Interviewer: The target is 5-formyltetrahydrofolate cyclo-ligase from Clostridia.

Target sequence: MDKNEVRQLIMNRRHELSDEDIEMQSELIIDRLKKSDIYKTSENVFLYMSYNREVDTYMLLSQCFMDGKKVYAPKVLSKTQMEFYCLSDENDLVSGYMGIMEPSDICDKAKIRDGLFIMPGLAFDYDFHRIGYGGGFYDRYLSEDNTFIKAALAFDFQLLESIPYEEHDLKPDYIITQTQFIRREN

Starting minibinder: MKENNYMTGKHYIELVKKSLEFAVKNGLISEEDRKIVEEKYKQMKELAEKGKLESKELKRLHFDAIDYFTVAIAASKELPDLPVDYYLEVKAKQ

Predicted structure:
Amino acid sequence: MDKNEVRQLIMNRRHELSDEDIEMQSELIIDRLKKSDIYKTSENVFLYMSYNREVDTYMLLSQCFMDGKKVYAPKVLSKTQMEFYCLSDENDLVSGYMGIMEPSDICDKAKIRDGLFIMPGLAFDYDFHRIGYGGGFYDRYLSEDNTFIKAALAFDFQLLESIPYEEHDLKPDYIITQTQFIRREN
Amino acid sequence: MKENNYMTGKHYIELVKKSLEFAVKNGLISEEDRKIVEEKYKQMKELAEKGKLESKELKRLHFDAIDYFTVAIAASKELPDLPVDYYLEVKAKQ
């Protein structure tokens, strides 16, 4: 299968999830992450704002605020540019691109590229390859110098034995599903 | 300034319509996927006619439909002006 065939397969499986499935499985994923050393030791957390049938990152956002973490969320600025902005609370989020929530205009742009970075994706494999949504926003953002610990949150069906990849595609350092917590080995 | 969620049921319906028109015009959606999105768009309009314009069901239909566009459109090397005018108009009203 090429990358688009994998994207369609995963998209179709994702549309089969009920709201209850998403909630229950997301709770397990976030519980697994928050108990991990990578979460506990990180003062800064960069996360995407979930929509539809993704892992519910609002649960992680709430946890980060309770734990006093500095939280950053993305905002699409142009057809090719995305930046992260600091959230003081959930009320800093407004409806943005395609109806997806993003930081409001009063939020400050991130001045650092360090901490726990939650990588979105449609598919991953056990060699830590990643297929994103195809826009390249995260690949471009993460191509700049950074010291992020990169963690992918995914449902079990998004973790495949093998997926197509490009040599320069970025890999997460960790993949966390409702049943697994896997670390990439050097 | 901070903005509340400005997206209403009418905005969700219009965004699907404009996204579909753009994807069809530019050959960014398969015939099979186009039919799926058209059915979701029809269901959204039916919910609006039944007085359920602000329902969770309508919002879910929007995001399910948008999934067929974000994958296809994001695969292009340039993001098209996919309802950017509509999005900016909504944002400007905040």

Designer: Every structure and binding effect we discuss is computed, not measured.

Interviewer: The first step is Pro83Val, in the binder's helix 4, where proline makes no lasting target contact. What happens?

Designer: It ranks far better and becomes the baseline. Valine rests against target Tyr97 and Met98, and binder Thr70, Val71 and Asp81 gain contacts. It probably suits this hydrophobic patch while restoring the backbone NH that proline lacks.

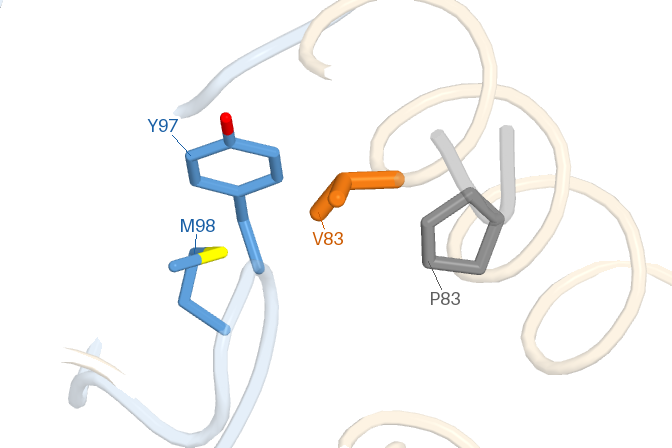
Pro83Val beside target Tyr97 and Met98, with the old side chain overlaid in gray, the new in orange and target residues in blue. Only one of the repeated predictions is pictured each time, with dashes for its possible hydrogen bonds; the discussion ignores those that don't recur across predictions.

Interviewer: What about Val71Asp with Lys91Gly? The valine touches target Asn4; the lysine pairs with target Asp105, near Lys75.

Designer: The variant is far less likely to bind, by the model, and has no reliable pose. Both new residues could weaken their helices, but their effects can't be separated.

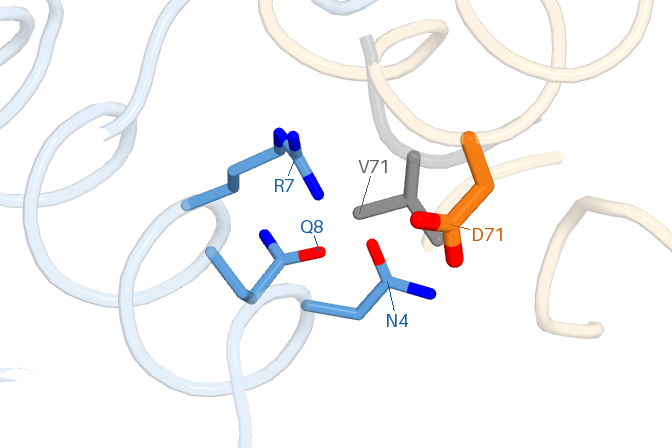
Val71Asp overlaid on the baseline pose, near target Asn4, Arg7 and Gln8.

Interviewer: Asp81Glu lengthens an acid lying against target Lys79. How does it fare?

Designer: It ranks far worse. Glutamate gains a salt bridge to that lysine, but binder residues 5 to 7 lose contacts with target Val94 and Ser95. That loss may outweigh the gain, though the local contacts don't explain it.

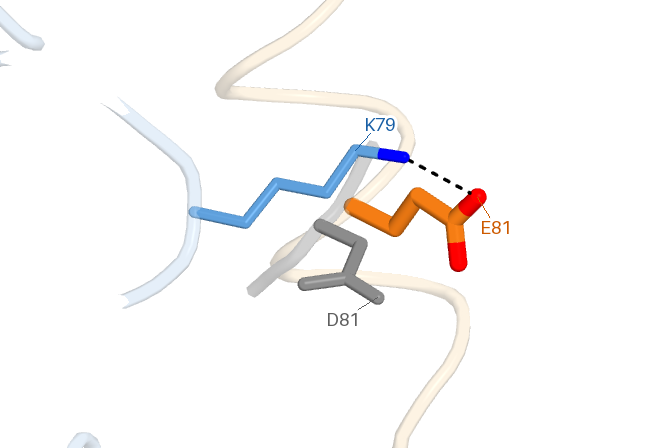
Asp81Glu beside target Lys79.

Interviewer: Next come Tyr12Met and Arg60Lys. The tyrosine hydrogen-bonds to target Ser95 and touches Gly99. The arginine, in helix 3, bonds with target Asp19 and Asn52 and presses against Arg53.

Designer: Together they are expected to enhance affinity, and both enter the baseline. Methionine keeps only the target Gly99 contact. Lysine keeps both bonds and stays near target Arg53 without pressing on it, possibly easing crowding between positive charges.

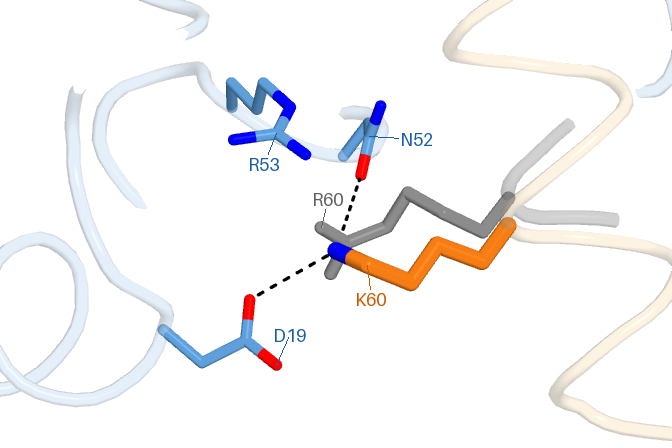
Arg60Lys with target Asp19, Asn52 and Arg53.

Interviewer: And Glu3Lys, in the opening loop, with Pro80Phe, in helix 4? Neither old residue steadily touches the target.

Designer: The pair is superior by the score and joins the baseline. Lysine lies against target Val94, while phenylalanine meets target Lys79, Gly135 and Phe137. Added nonpolar packing plausibly helps, though neither mutation can be credited alone.

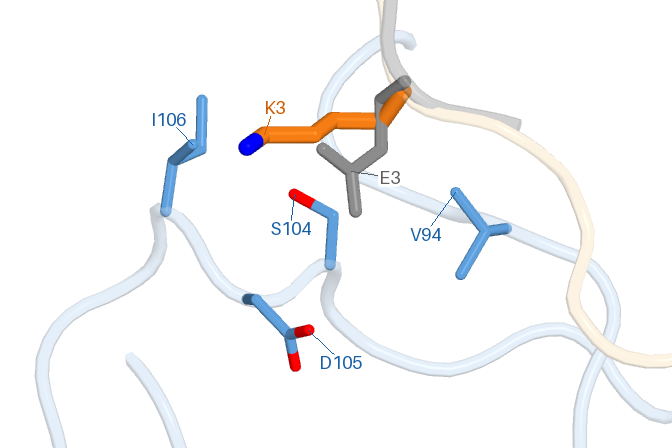
Glu3Lys near target Val94, Ser104, Asp105 and Ile106.

Interviewer: Take Asp33Ser with Asp67Ser. Binder Asp33 has no steady partner; Asp67, in helix 3, touches target Met11, pairs with Arg14 and hydrogen-bonds to Asn52.

Designer: They are predicted to be tolerated, ranking about level, so the baseline stays. Binder Ser67 hydrogen-bonds to target His15 instead, suggesting that a small polar residue can stand in for the acid.

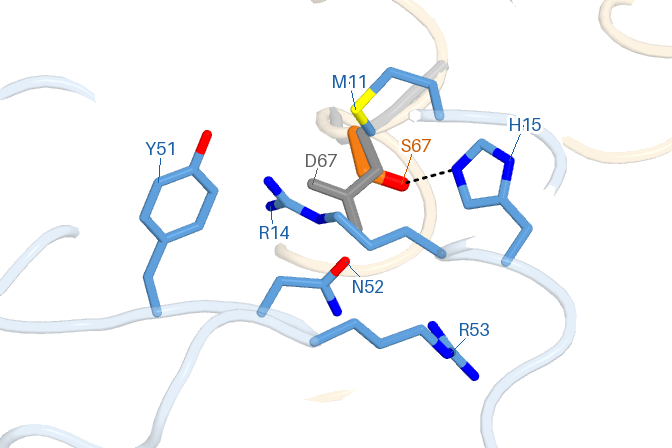
Asp67Ser among target Met11, Arg14, His15 and Asn52.

Interviewer: What of Thr70Arg with Tyr87Lys? The threonine contacts target Met11 and Tyr133. The tyrosine lies along target Gly96 and Tyr97 and hydrogen-bonds to Glu102.

Designer: This step is expected to reduce affinity sharply, and no dependable pose emerges. Arginine may be too long for its site, and lysine cannot reproduce a ring's packing. Either could be responsible.

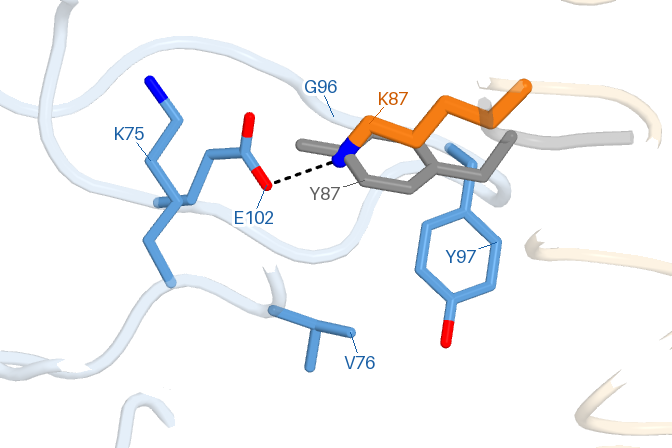
Tyr87Lys near target Gly96, Tyr97 and Glu102.

Interviewer: Now Tyr6Lys and Asp64Leu. The loop tyrosine touches target Val94, Gly96 and Glu102, hydrogen-bonds to Asp105 and pairs backbones with Ser95. The aspartate bonds with target Asn52 and Arg53.

Designer: They rank far worse, and the binder cannot be placed with confidence. Losing the ring may loosen the loop, while leucine offers no hydrogen-bonding group to its polar neighbours.

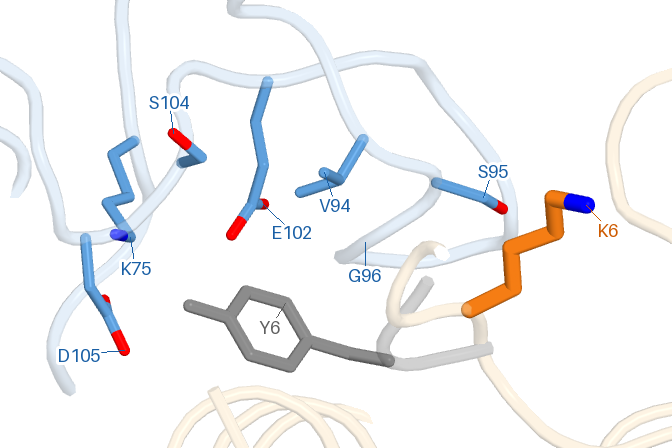
Tyr6Lys overlaid on the baseline pose, near target Val94, Ser95, Glu102 and Asp105.

Interviewer: How about Phe63Leu with Ala74Leu, both in helix 3? The phenylalanine nestles among target Tyr51, Asn52, Gly99 and Ile100; the alanine touches target Arg7.

Designer: The pair is predicted to be very damaging. Binder Leu63 retains only target Tyr51, although Leu74 adds target Tyr133 and Gly134. Leucine may underfill the ring's site, or the bulk at 74 may shift the helix.

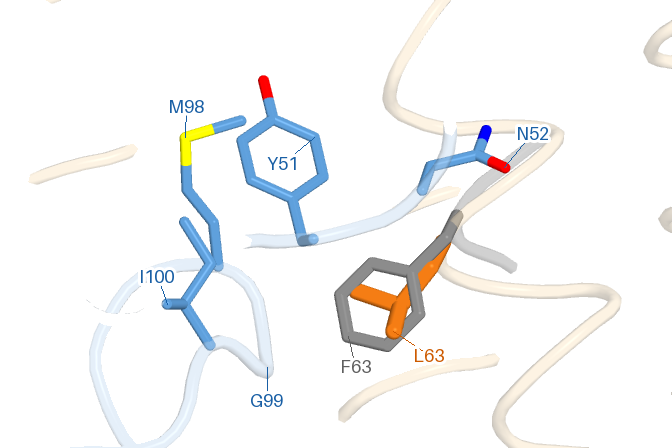
Phe63Leu among target Tyr51, Asn52, Gly99 and Ile100.

Interviewer: Consider Val83Phe with Asp85Arg. The valine sits on target Tyr97 and Met98, and the aspartate forms a salt bridge with target Lys79.

Designer: By the score, that is far inferior. Phenylalanine keeps the same partners, arginine finds none, and binder Asn5 and Tyr6 lose contacts. Reversing a charge beside target Lys79 is a plausible cause, as is excess bulk at 83.

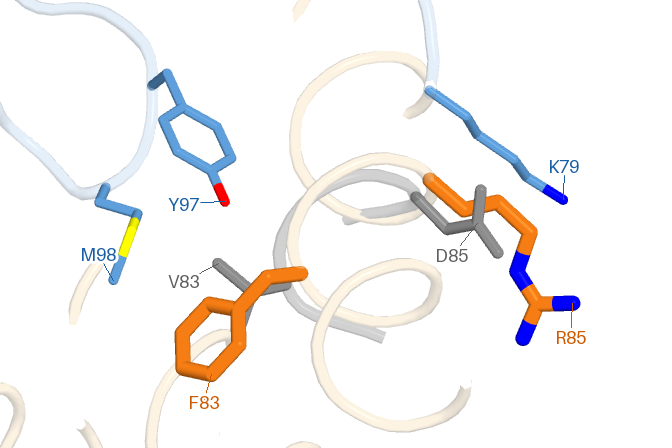
Val83Phe and Asp85Arg with target Lys79, Tyr97 and Met98.

Interviewer: And Met12His with Lys60Thr? The methionine now only grazes target Ser95 and Gly99, while the lysine bonds with target Asp19 and Asn52.

Designer: That ranks worse. Histidine is just as peripheral, and threonine holds no steady contact. Position 60 probably needs a long, positive side chain to reach the target's acid.

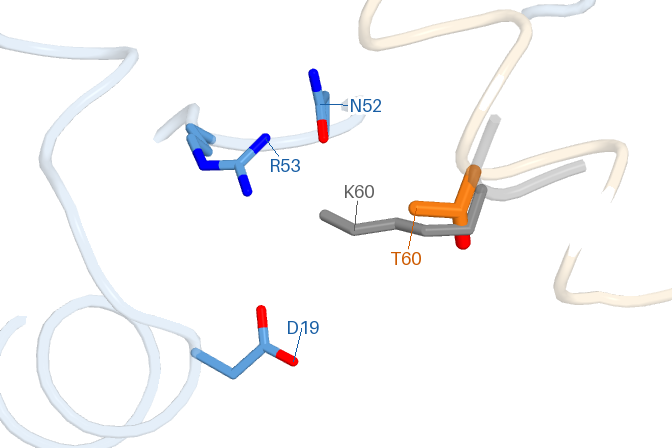
Lys60Thr with target Asp19, Asn52 and Arg53.

Interviewer: Lys3Arg and Asp85Pro replace the residues meeting target Val94 and Lys79, respectively. What follows?

Designer: Binding is much less likely, by the model. Arginine loses its contact, and proline only brushes target Lys79, which pairs with binder Asp81 instead. Proline may also distort helix 4.

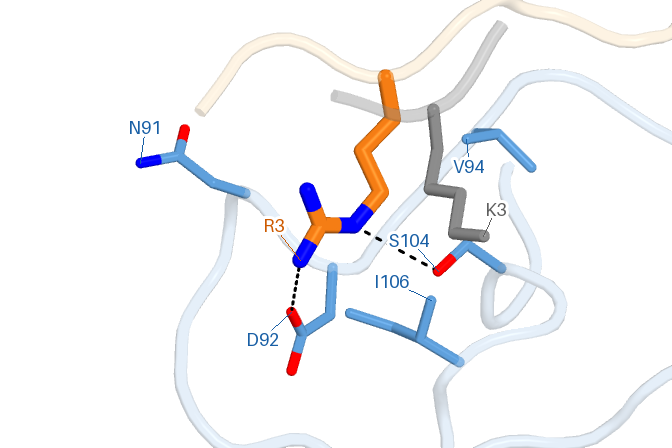
Lys3Arg near target Val94, Ser104 and Ile106.

Interviewer: Then Asp67Tyr with Val84Trp. The aspartate engages target Met11, Arg14 and Asn52; the valine touches target Lys79 and Tyr97.

Designer: They are expected to reduce affinity greatly. Tyrosine hydrogen-bonds to target Met11 and Asn12 but loses the salt bridge, and tryptophan spreads onto target residues 76 to 78. Binder Tyr6, Lys60 and Val71 each lose a contact, so the large rings may disturb the wider fit.

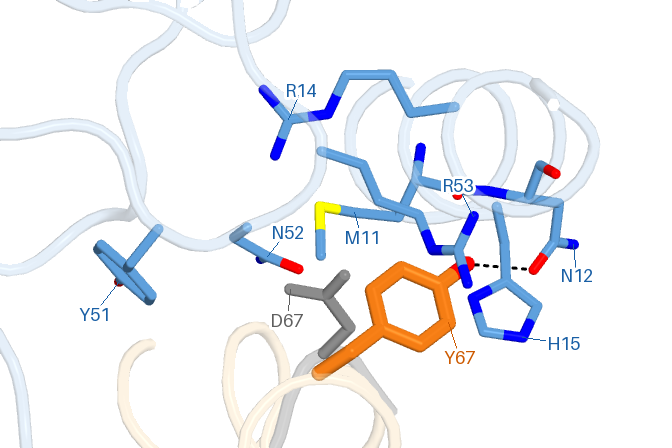
Asp67Tyr among target Met11, Asn12, Arg14, His15 and Asn52.

Interviewer: What about Asp64Gln with Thr70Val? The aspartate bonds with target Asn52 and Arg53, and the threonine meets target Met11 and Tyr133.

Designer: The ranking is essentially unchanged, and the baseline stays. Glutamine only skims its neighbours, while valine preserves threonine's packing. The salt bridge at 64 seems dispensable here, and shape may matter more than the hydroxyl at 70.

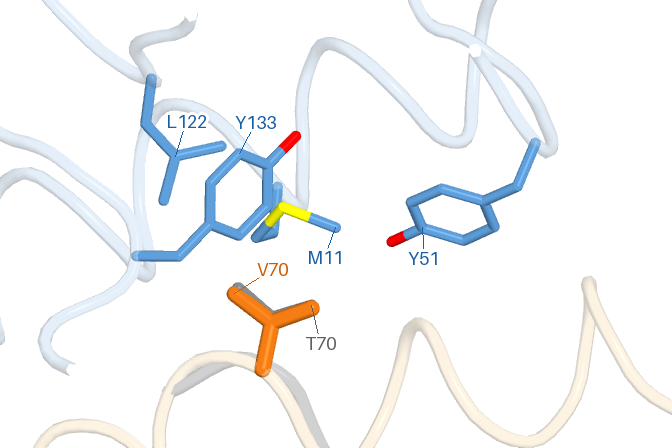
Thr70Val near target Met11, Tyr51, Leu122 and Tyr133.

Interviewer: Take Met7Gln with Tyr87Leu. The methionine touches target Gly96 and bonds through its backbone to Ser95. The tyrosine engages target Gly96, Tyr97 and Glu102.

Designer: This is predicted to be severely damaging. Glutamine loses its hold, neighbouring binder Asn5 and Tyr6 shed contacts, and leucine keeps only target Tyr97. Both mutations may weaken the grip on the same target strand.

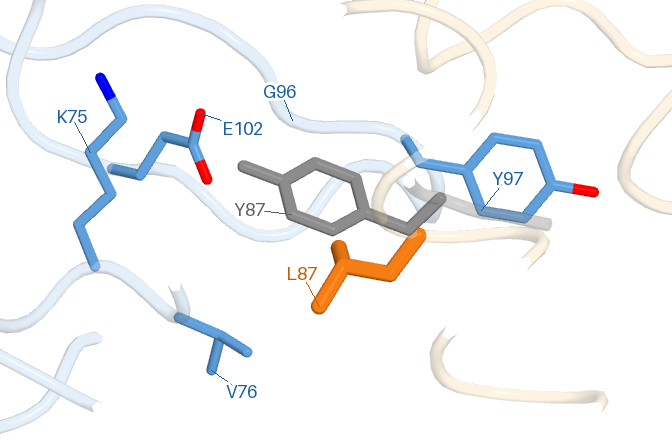
Tyr87Leu near target Gly96, Tyr97 and Glu102.

Interviewer: And Tyr68Ser, replacing a helix 3 ring that leans on target His15?

Designer: It ranks about the same and isn't carried forward. Serine makes no lasting contact, and binder Leu15 leaves target Met98, suggesting that neither interaction contributes much.

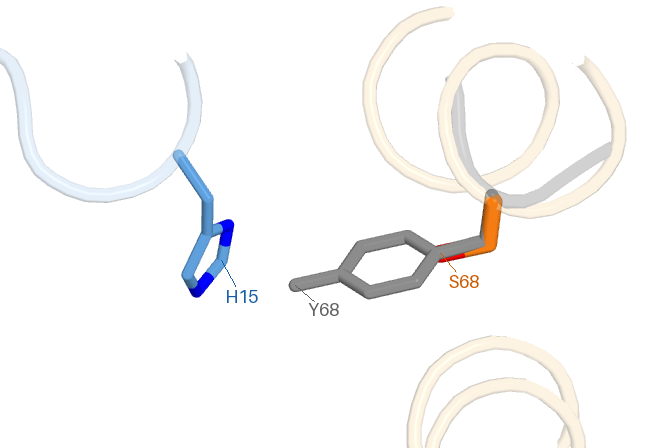
Tyr68Ser beside target His15.

Interviewer: Which design ranks best overall?

Designer: The one carrying Glu3Lys, Tyr12Met, Arg60Lys, Pro80Phe and Pro83Val. It ranks far better than the start, with a confidently predicted interface.

Its sequence: MKKNNYMTGKHMIELVKKSLEFAVKNGLISEEDRKIVEEKYKQMKELAEKGKLESKELKKLHFDAIDYFTVAIAASKELFDLVVDYYLEVKAKQ

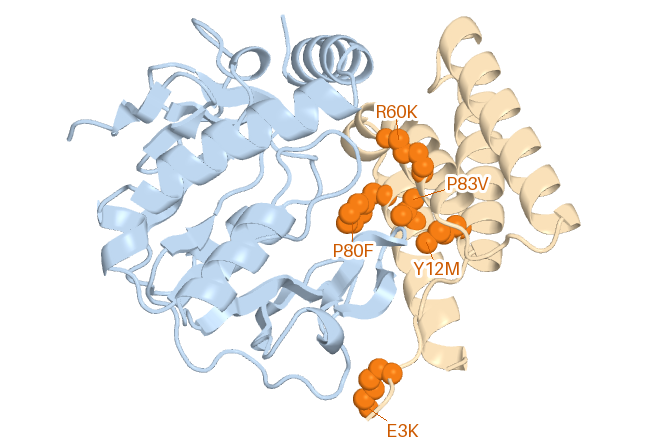
The final complex, with the target pale blue, the binder pale orange and side chains differing from the start as orange spheres.

Interviewer: What does this target want from a binder?

Designer: The predictions favor close packing along target residues 94 to 102. Binder Val83 on target Tyr97 and Met98 has the clearest support, since it is changed alone. Paired mutations suggest keeping aromatic rings at binder positions 6, 63 and 87, and preserving the opening loop's backbone bonds to target Ser95. Binder Lys3 and Phe80 are favored together.

Among charges, the predictions lean toward lysine at binder position 60, facing target Asp19, and aspartate at 85, facing target Lys79. Helix 3 allows some freedom, accepting glutamine at 64, serine at 67 or 68, and valine at 70.

They disfavor proline in helix 4, glutamate at 81, and the combinations that put large rings at 67, 83 or 84 or new charges at 70 or 71. An extra contact is no assurance of a better prediction when contacts elsewhere are lost.